The starting design was a 126-residue nanobody, modelled against 6-carboxy-5,6,7,8-tetrahydropterin synthase from Gammaproteobacteria. It sat across a surface of helices, strands and a loop, making most of its contacts through CDR3. Every structure and effect on binding described here is a model's presumably reasonable guess, and none was measured.

Target sequence: MVFLLAIYKQNYKNMYRVTKTYGHDRGYSCAFRQWSAKTHCQNIHGYSLGFKIVLESPTLDINNWVYDFGKFSFLDNWLTKTFDHTLLVAKDDPELVLLQSLDRRAAQVIVLDKISCESFAELTYNHISKKLKDVDVNVVSVEVSEHSSNSASYFGD

Starting nanobody: QVQLQESGGGLVQAGGSLRLSCAASGGFGDLNILAWFRQAPGKAREFAAGINRRFGKTDYEDSVKGRFTISRDNAKNTMYLQMNSLKPEDTAVYYCAADESLSVNLRVGEEYWDYWGKGTQVTVSS

Predicted complex (target, then binder):
């Protein structure tokens, strides 16, 4: 009874949801390749990435906000350090040593576990979730979009 | 919030050694890159040594290579700078710095680093 009642309460809970969008005009311009792909994506290519962050809460703070986006300076900074004028390289890329040799010469190299818009969305989601772990909001999703209309989203639990 | 605190500074004669320590409140966590910077009198704050926690890679300013060794103790959440064969030109305030960046490059300029200690004075006398 208690367990089923808790499920029903959760399913019918009203939520306030807010969105923060980092448009392509923000200039998160990075380069990367998907080395195992059998397409043009196996070559280094660039996008000006867009990001869309969705947060929610059943309650509002004293200012009637879900979250004060003025406090997203940590995310602004982290996105810049990771995706702005950076070369993103998979740690299992066969050319890892060559690509890392560009570091401090022609590139700011960032090594990631996975390279894709999906993995960029997951990476960004995990960073936000950790930074907001003590804040009473739920991180619903992160969407990453390429130059074209293509996008990928990561939804956490 | 992470707070960094340096210790181990002091006065030493040329040729001597010091070991600096940097402790992070609550541990280093997701602070992926760690560094020591130093600021000599009348000069800009400069990178001295750094370590990338993800790869164990270290980097050193040329003037300290072979004399300084950066290391860390995971059990104590502490980063160290062992400074040997000290010279008067090593006299500076030494700062611990840390950042969450996933950058491979440790030589990214002081403005890149978000977390800083208050510094510890090292004075090397002739």
């Amino acid at each position: 009874m208690v367990f089923l009642l808790a499920i029903y309460k959760q399913n019918y809970k009203n939520m306030y949801r807010v969105t923060k969008t980092y448009g392509h005009d923000r200039g998160y311009s990075c380069a990367f390749r998907q080395w195992s792909a059998k397409t043009h994506c196996q070559n280094i290519h660039g996008y000006s990435l867009g990001f869309k962050i969705v947060l929610e809460s059943p309650t509002l703070d004293i200012n009637n906000w879900v979250y004060d986006f003025g406090k997203f300076s940590f995310l602004d900074n982290w996105l810049t350090k990771t995706f702005d004028h950076t070369l993103l390289v998979a740690k299992d890329d066969p050319e890892l040593v060559l690509l890392q040799s560009l570091d401090r010469r022609a590139a700011q190299v960032i090594v990631l576990d996975k390279i894709s818009c999906e993995s960029f969305a997951e990476l960004t989601y995990n960073h936000i979730s950790k930074k907001l772990k003590d804040v009473d909001v739920n991180v619903v999703s992160v969407e990453v979009s390429e130059h074209s209309s293509n996008s990928a989203s990561y939804f956490g639990d | 919030q992470v707070q960094l605190q340096e210790s181990g500074g002091g006065l030493v004669q040329a040729g001597g050694s010091l070991r600096l320590s940097c402790a992070a409140s609550g541990g280093f966590g997701d602070l992926n890159i760690l560094a020591w910077f130093r600021q000599a009198p009348g000069k800009a704050r400069e990178f001295a040594a750094g370590i990338n926690r993800r790869f164990g890679k270290t980097d050193y300013e040329d003037s300290v290579k072979g004399r300084f060794t950066i290391s860390r103790d995971n059990a104590k959440n502490t980063m160290y700078l062992q400074m040997n064969s000290l010279k008067p030109e090593d006299t500076a305030v030494y700062y611990c710095a840390a950042d969450e960046s996933l950058s491979v490059n440790l030589r990214v300029g002081e403005e890149y680093w978000d977390y800083w200690g208050k510094g510890t004075q090292v004075t090397v006398s002739s």

Numbering runs sequentially along each chain, without an antibody numbering scheme. CDR3 ran alongside the target's strand at V109 and reached its basic residues K81, R104 and K131. CDR2 met target V111 and R104, and CDR1 met target K130. All substitutions were in the binder, and each variant was compared with the template, the best design up to that point.

The first variant was Y112E/D114Q, in CDR3. Y112 had rested against target K81 and hydrogen-bonded to it through the backbone, while D114 had a salt bridge to K81 and a hydrogen bond to target N77. The predicted loss was large, and the complex could not be modelled reliably. Removing both a ring and a charge from around that lysine may explain it.

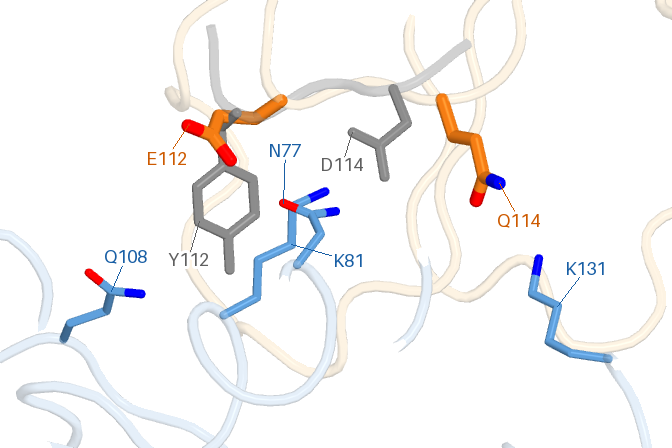
Y112E/D114Q beside target N77, K81, Q108 and K131, with old side chains in gray, new ones in orange and target residues in blue. Only one of the repeated predictions is pictured each time, with dashes for its possible hydrogen bonds; the description keeps to bonds found in a majority of the models.

D99I/R107T replaced another salt-bridge partner of target K81, along with an arginine that lay against target R104 despite their like charges. This variant was predicted to bind much more weakly and had no dependable placement. Isoleucine cannot pair with lysine, which may have outweighed any relief from repulsion.

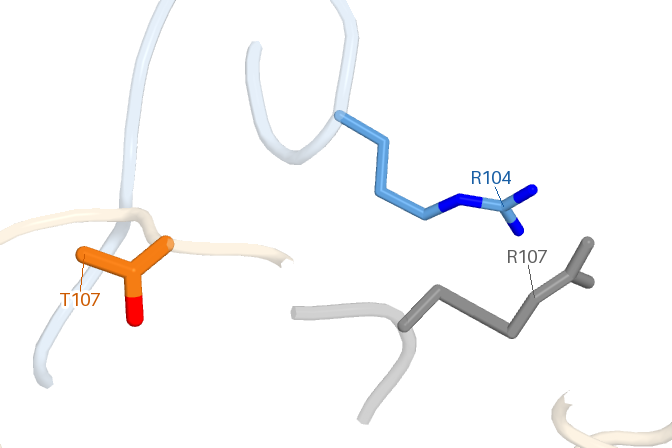
R107T near target R104, overlaid on the template's pose.

In R54N/G56D/S103P, R54 had hydrogen-bonded to the backbone of target V111, G56 had no lasting contact, and S103 had hydrogen-bonded to target Q108. The predicted effect was strongly negative, leaving the binding mode uncertain. Proline may have distorted the stretch of CDR3 that paired with the target's strand, though losing glycine's flexibility could also have mattered.

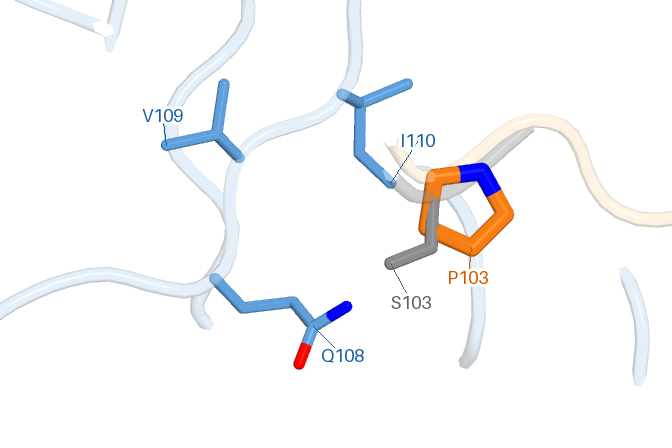
S103P near target Q108, V109 and I110, overlaid on the template's pose.

R54N appeared again in R54N/N105S. N105 had touched target R104 and made a backbone hydrogen bond with target D103. The pair was predicted to be harmless, though no improvement, so the template stayed. S105 kept both contacts, while N54 made no stable one. The R54 bond therefore seemed dispensable, pointing to G56D or S103P in the previous variant.

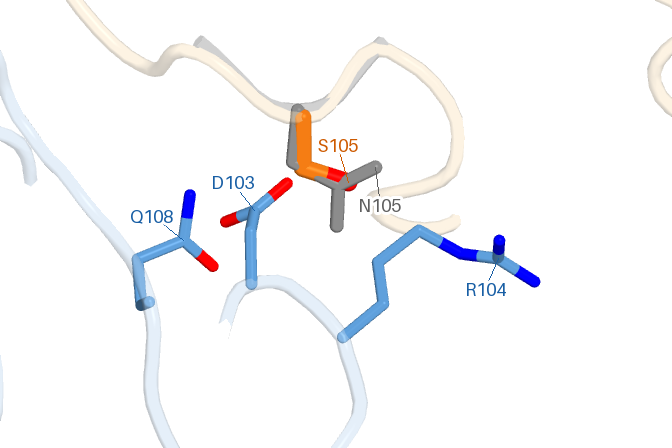
N105S with target D103, R104 and Q108.

L102S/Y112V changed the leucine against target L123 and the tyrosine against target K81. It was a far poorer predicted binder, with no trustworthy arrangement of the chains. Both replacements were smaller, so lost nonpolar contact was a plausible cause.

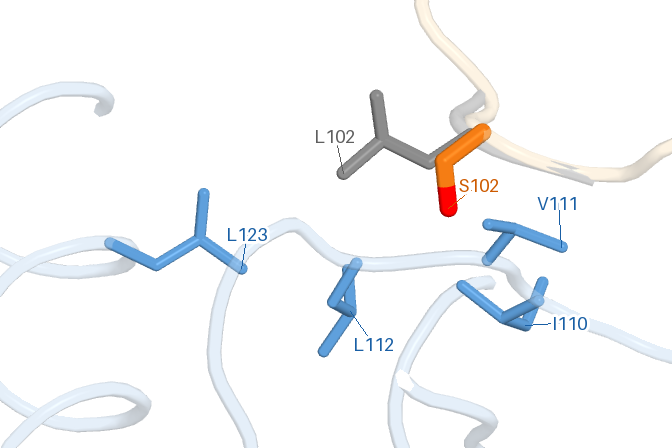
L102S near target I110, V111, L112 and L123, overlaid on the template's pose.

G29D/D30L/S103V altered a CDR1 glycine with no regular contact, the aspartate paired with target K130, and the serine bonded to target Q108. It was predicted to bind more tightly and became the template. D29 stayed free of the target, L30 lay against target K130 and K131, and V103 against target Q108 and I110. Binder E100 also gained contact with target H127, and binder S101 with target K81. Leucine can cover the carbon stems of lysines, and valine suits strands, so either may have contributed.

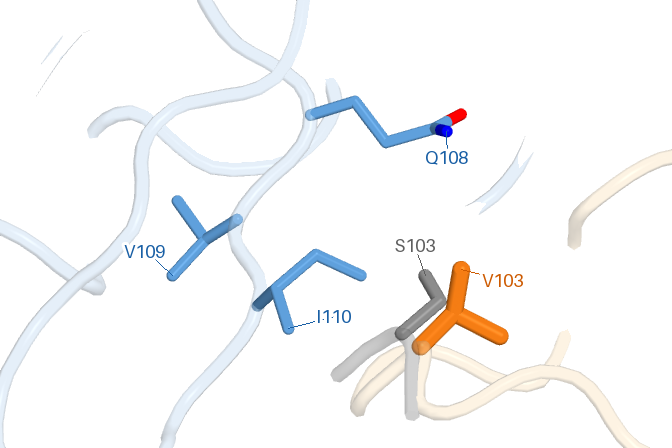
S103V with target Q108, V109 and I110.

Next came R54K/D99S, affecting the hydrogen bond to target V111 and a salt bridge to target K81. A large loss was predicted, and the model found no convincing pose. Since position 54 had tolerated asparagine, the missing charge at 99 was the likelier cause.

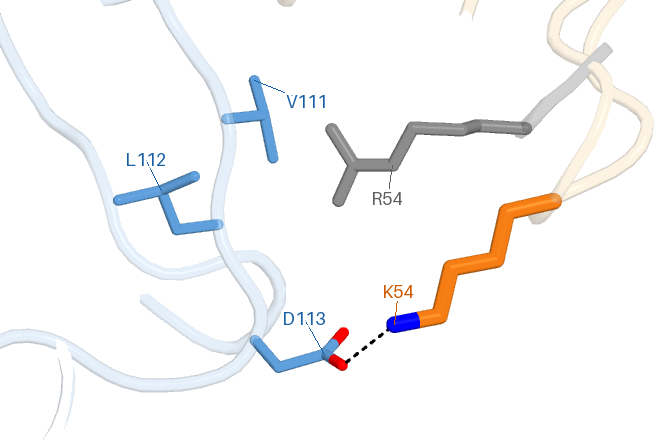
R54K near target V111, L112 and D113.

R107K/V108D changed two residues beside target R104. In this template R107 made a backbone hydrogen bond with it, and V108 only grazed it. The pair was predicted to be very harmful, and its position on the target was unresolved. The contacts did not explain this, since lysine kept the charge and aspartate might have been expected to suit an arginine.

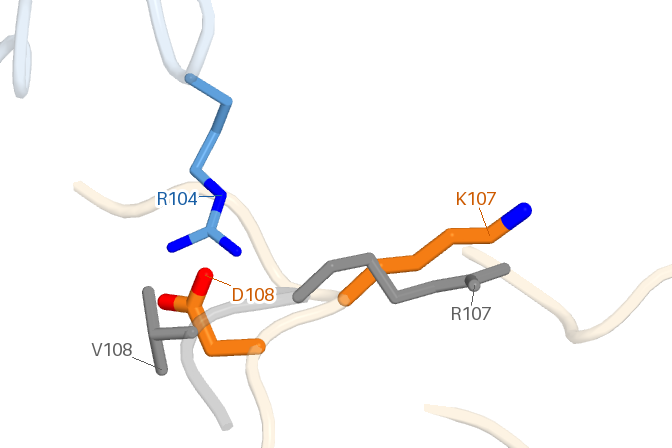
R107K/V108D near target R104, overlaid on the template's pose.

V104F/Y112R replaced the valine against target V111 and the tyrosine at target K81. Predicted binding was much weaker. F104 reached target Q100 as well as V111, and R112 kept the K81 contacts and added a hydrogen bond to target Q108, but binder V103 lost touch with that glutamine. The bulkier phenylalanine may have shifted the loop, and arginine put a positive charge beside a lysine.

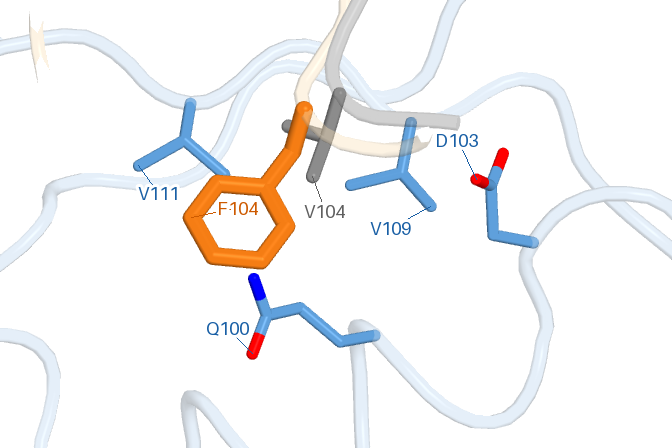
V104F with target Q100, D103, V109 and V111.

L30N/V103M/V104N changed the leucine over target K130 and K131 and the valines along target Q108, I110 and V111. The predicted effect was negative. N30 retained only K130, M103 just brushed target V109 and I110, and N104 still met V111. Binder E100 and L102 gained contacts with target W78, which apparently did not make up for the looser fit elsewhere.

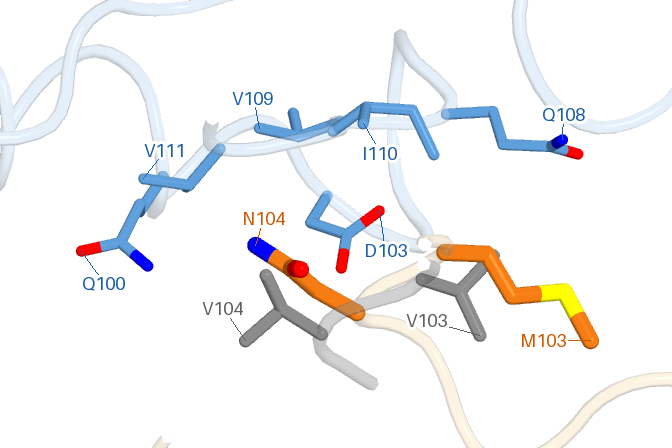
V104N and V103M with target Q100, D103, Q108, V109, I110 and V111.

L30Y/R107S revisited the leucine over target K130 and K131 and the arginine bonded to target R104. This was a poorer predicted binder. Y30 and S107 each made only glancing contact with those partners. The ring perhaps fitted the lysines less well than leucine, while serine offered little reach.

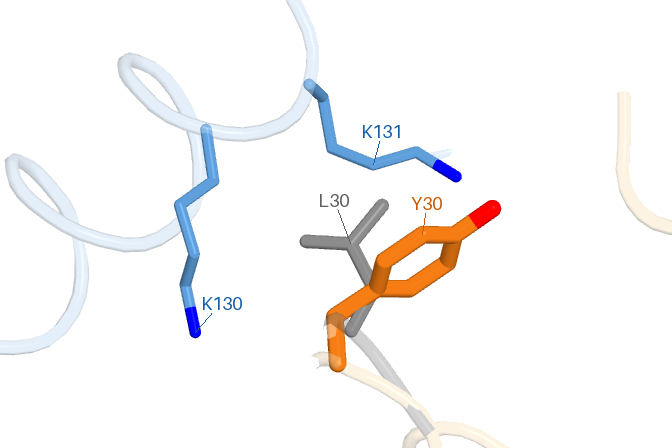
L30Y with target K130 and K131.

Y112N/D114E returned to the tyrosine at target K81 and the aspartate linking target N77 and K81. The predicted loss was large. N112 kept the backbone hydrogen bond but no longer nestled against K81, and E114 lost the salt bridge and scarcely reached N77. Keeping the charge was not enough here, which suggested that side-chain length and shape mattered too.

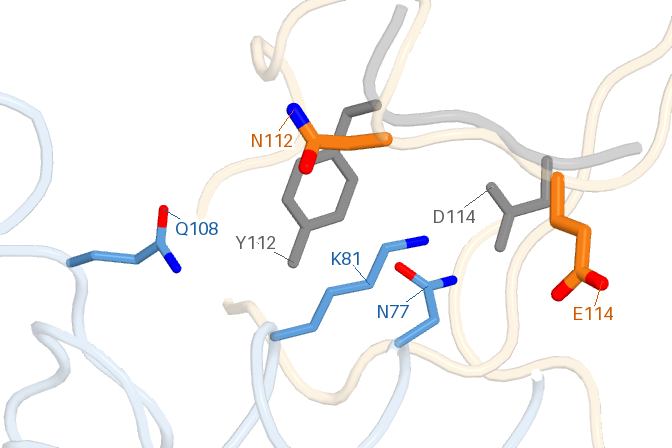
Y112N/D114E with target N77, K81 and Q108.

E100Y/V104Y/V108W introduced aromatic rings. E100 had touched target H127 and formed a salt bridge with target K131, V104 had met target V111, and V108 had skimmed target R104. The variant was predicted to bind far more weakly and could not be placed with assurance. Crowding and the lost charge pair were both possible reasons.

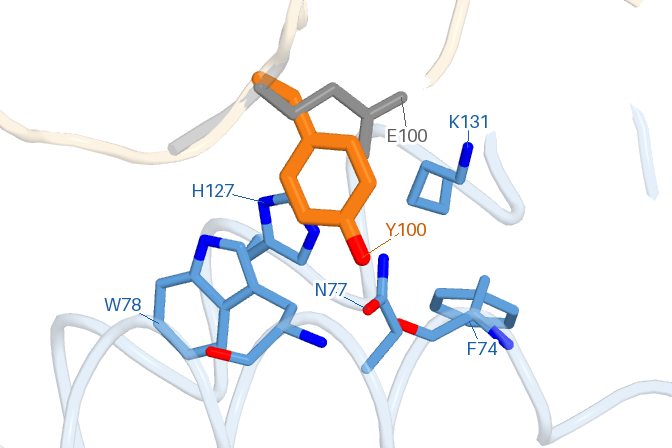
E100Y near target F74, N77, W78, H127 and K131, overlaid on the template's pose.

D99N/E100G/V103T changed the acids paired with target K81 and K131 and the valine against target Q108 and I110. The predicted effect was strongly negative, with no reliable complex. Asparagine resembles aspartate without its charge, and glycine has no side chain, so lost attraction to the lysines was a reasonable explanation.

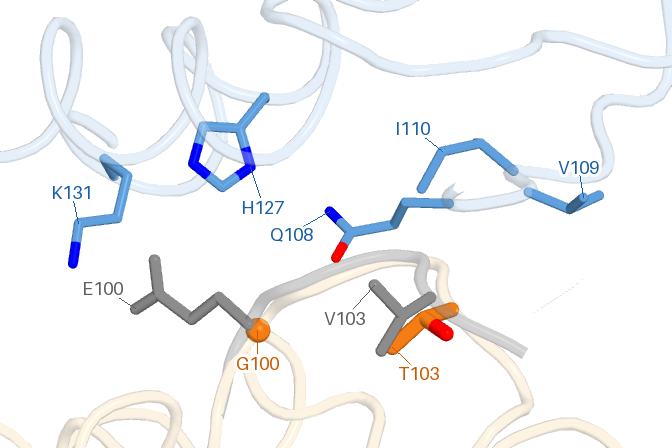
V103T and E100G near target Q108, V109, I110, H127 and K131, overlaid on the template's pose.

In S101D/Y115R, the serine had lain against target K81 and the tyrosine had lightly touched target K131. These substitutions were predicted to be very harmful, and the pose became uncertain. Arginine may have been repelled by K131, or aspartate may have fitted badly beside the binder's own D99 and E100.

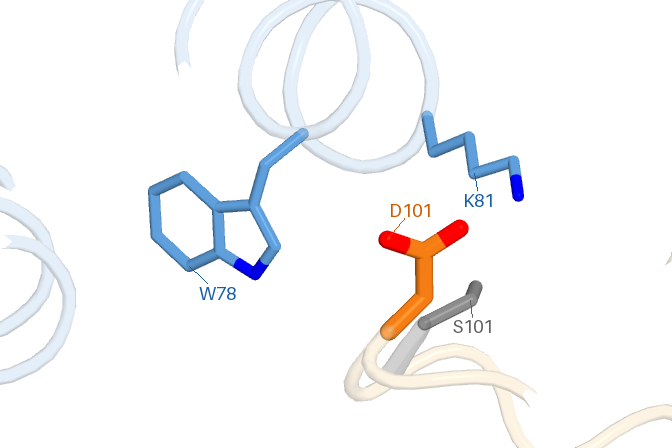
S101D near target W78 and K81, overlaid on the template's pose.

I33L/V108Q changed a CDR1 isoleucine without a consistent target contact and the valine at the fringe of target R104. The pair was predicted to be helpful and was carried forward as the template. L33 still made no lasting contact, while binder Q108 hydrogen-bonded to target Q108. The longer, polar side chain probably supplied the gain, although an indirect effect of L33 could not be excluded.

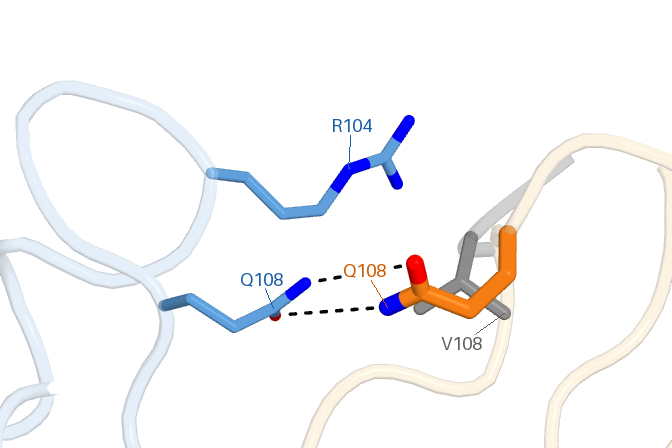
V108Q with target R104 and Q108.

F55P/Y112L/D114V replaced the CDR2 phenylalanine against target V111, the tyrosine at target K81 and the aspartate bonded to target N77 and K81. Much weaker binding was predicted, without a credible pose. The lysine again lost ring and charge together, and proline may also have reshaped CDR2.

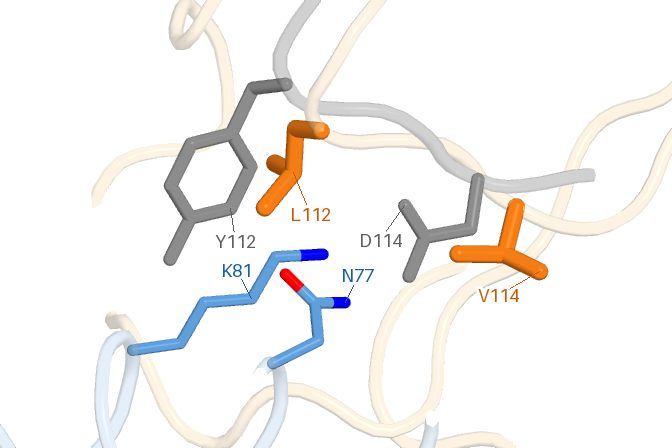
Y112L/D114V near target N77 and K81.

L102F/Q108S changed the leucine against target I110 and L123 and the glutamine bonded to target Q108. It gave a large predicted loss. F102 touched target W78, L112 and L123 but left I110, and S108 had no stable partner. Binder L30 also lost target K131, and binder V103 lost target Q108. The ring may have displaced the loop, while serine was probably too short to keep the hydrogen bond.

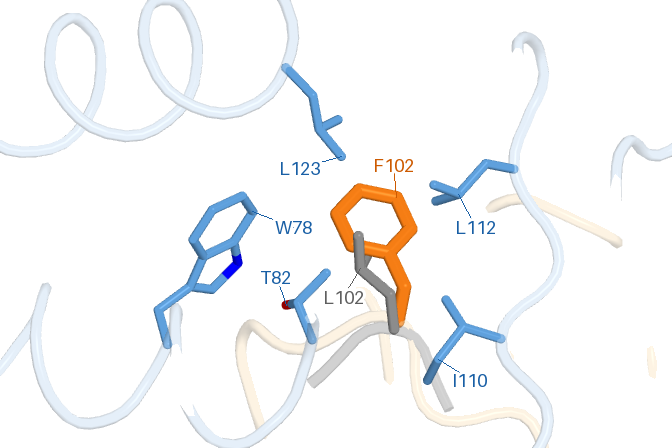
L102F with target W78, T82, I110, L112 and L123.

The best design overall thus carried G29D/D30L/I33L/S103V/V108Q. It was a far better predicted binder than the start, with moderate confidence in its modelled interface.

Final nanobody: QVQLQESGGGLVQAGGSLRLSCAASGGFDLLNLLAWFRQAPGKAREFAAGINRRFGKTDYEDSVKGRFTISRDNAKNTMYLQMNSLKPEDTAVYYCAADESLVVNLRQGEEYWDYWGKGTQVTVSS

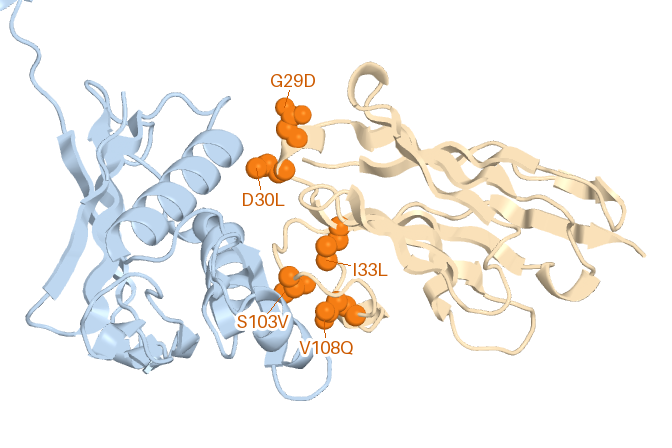
The whole final complex, with the target in pale blue, the binder in pale orange and side chains that differ from the start as orange spheres.

Because substitutions always came in groups, preferences at single positions remain inferences. Around target K81, the predictions favored aspartates at binder 99 and 114 and tyrosine at 112, and every variant that altered one of them was a large predicted loss. Near target H127, K130 and K131, they favored glutamate at binder 100 and leucine at 30.

Along the target's strand and nearby L123, they favored medium-sized nonpolar side chains: leucine at binder 102 and valines at 103 and 104, with the backbone of 104 bonded to target V109. Glutamine at binder 108 suited target Q108. Binder R107 was best left in place despite its like-charged neighbor, whereas 54 and 105 tolerated asparagine and serine. The predictions argued against removing the acids facing the lysines, adding positive charge near those lysines, or putting proline or bulky rings into the strand-facing part of CDR3.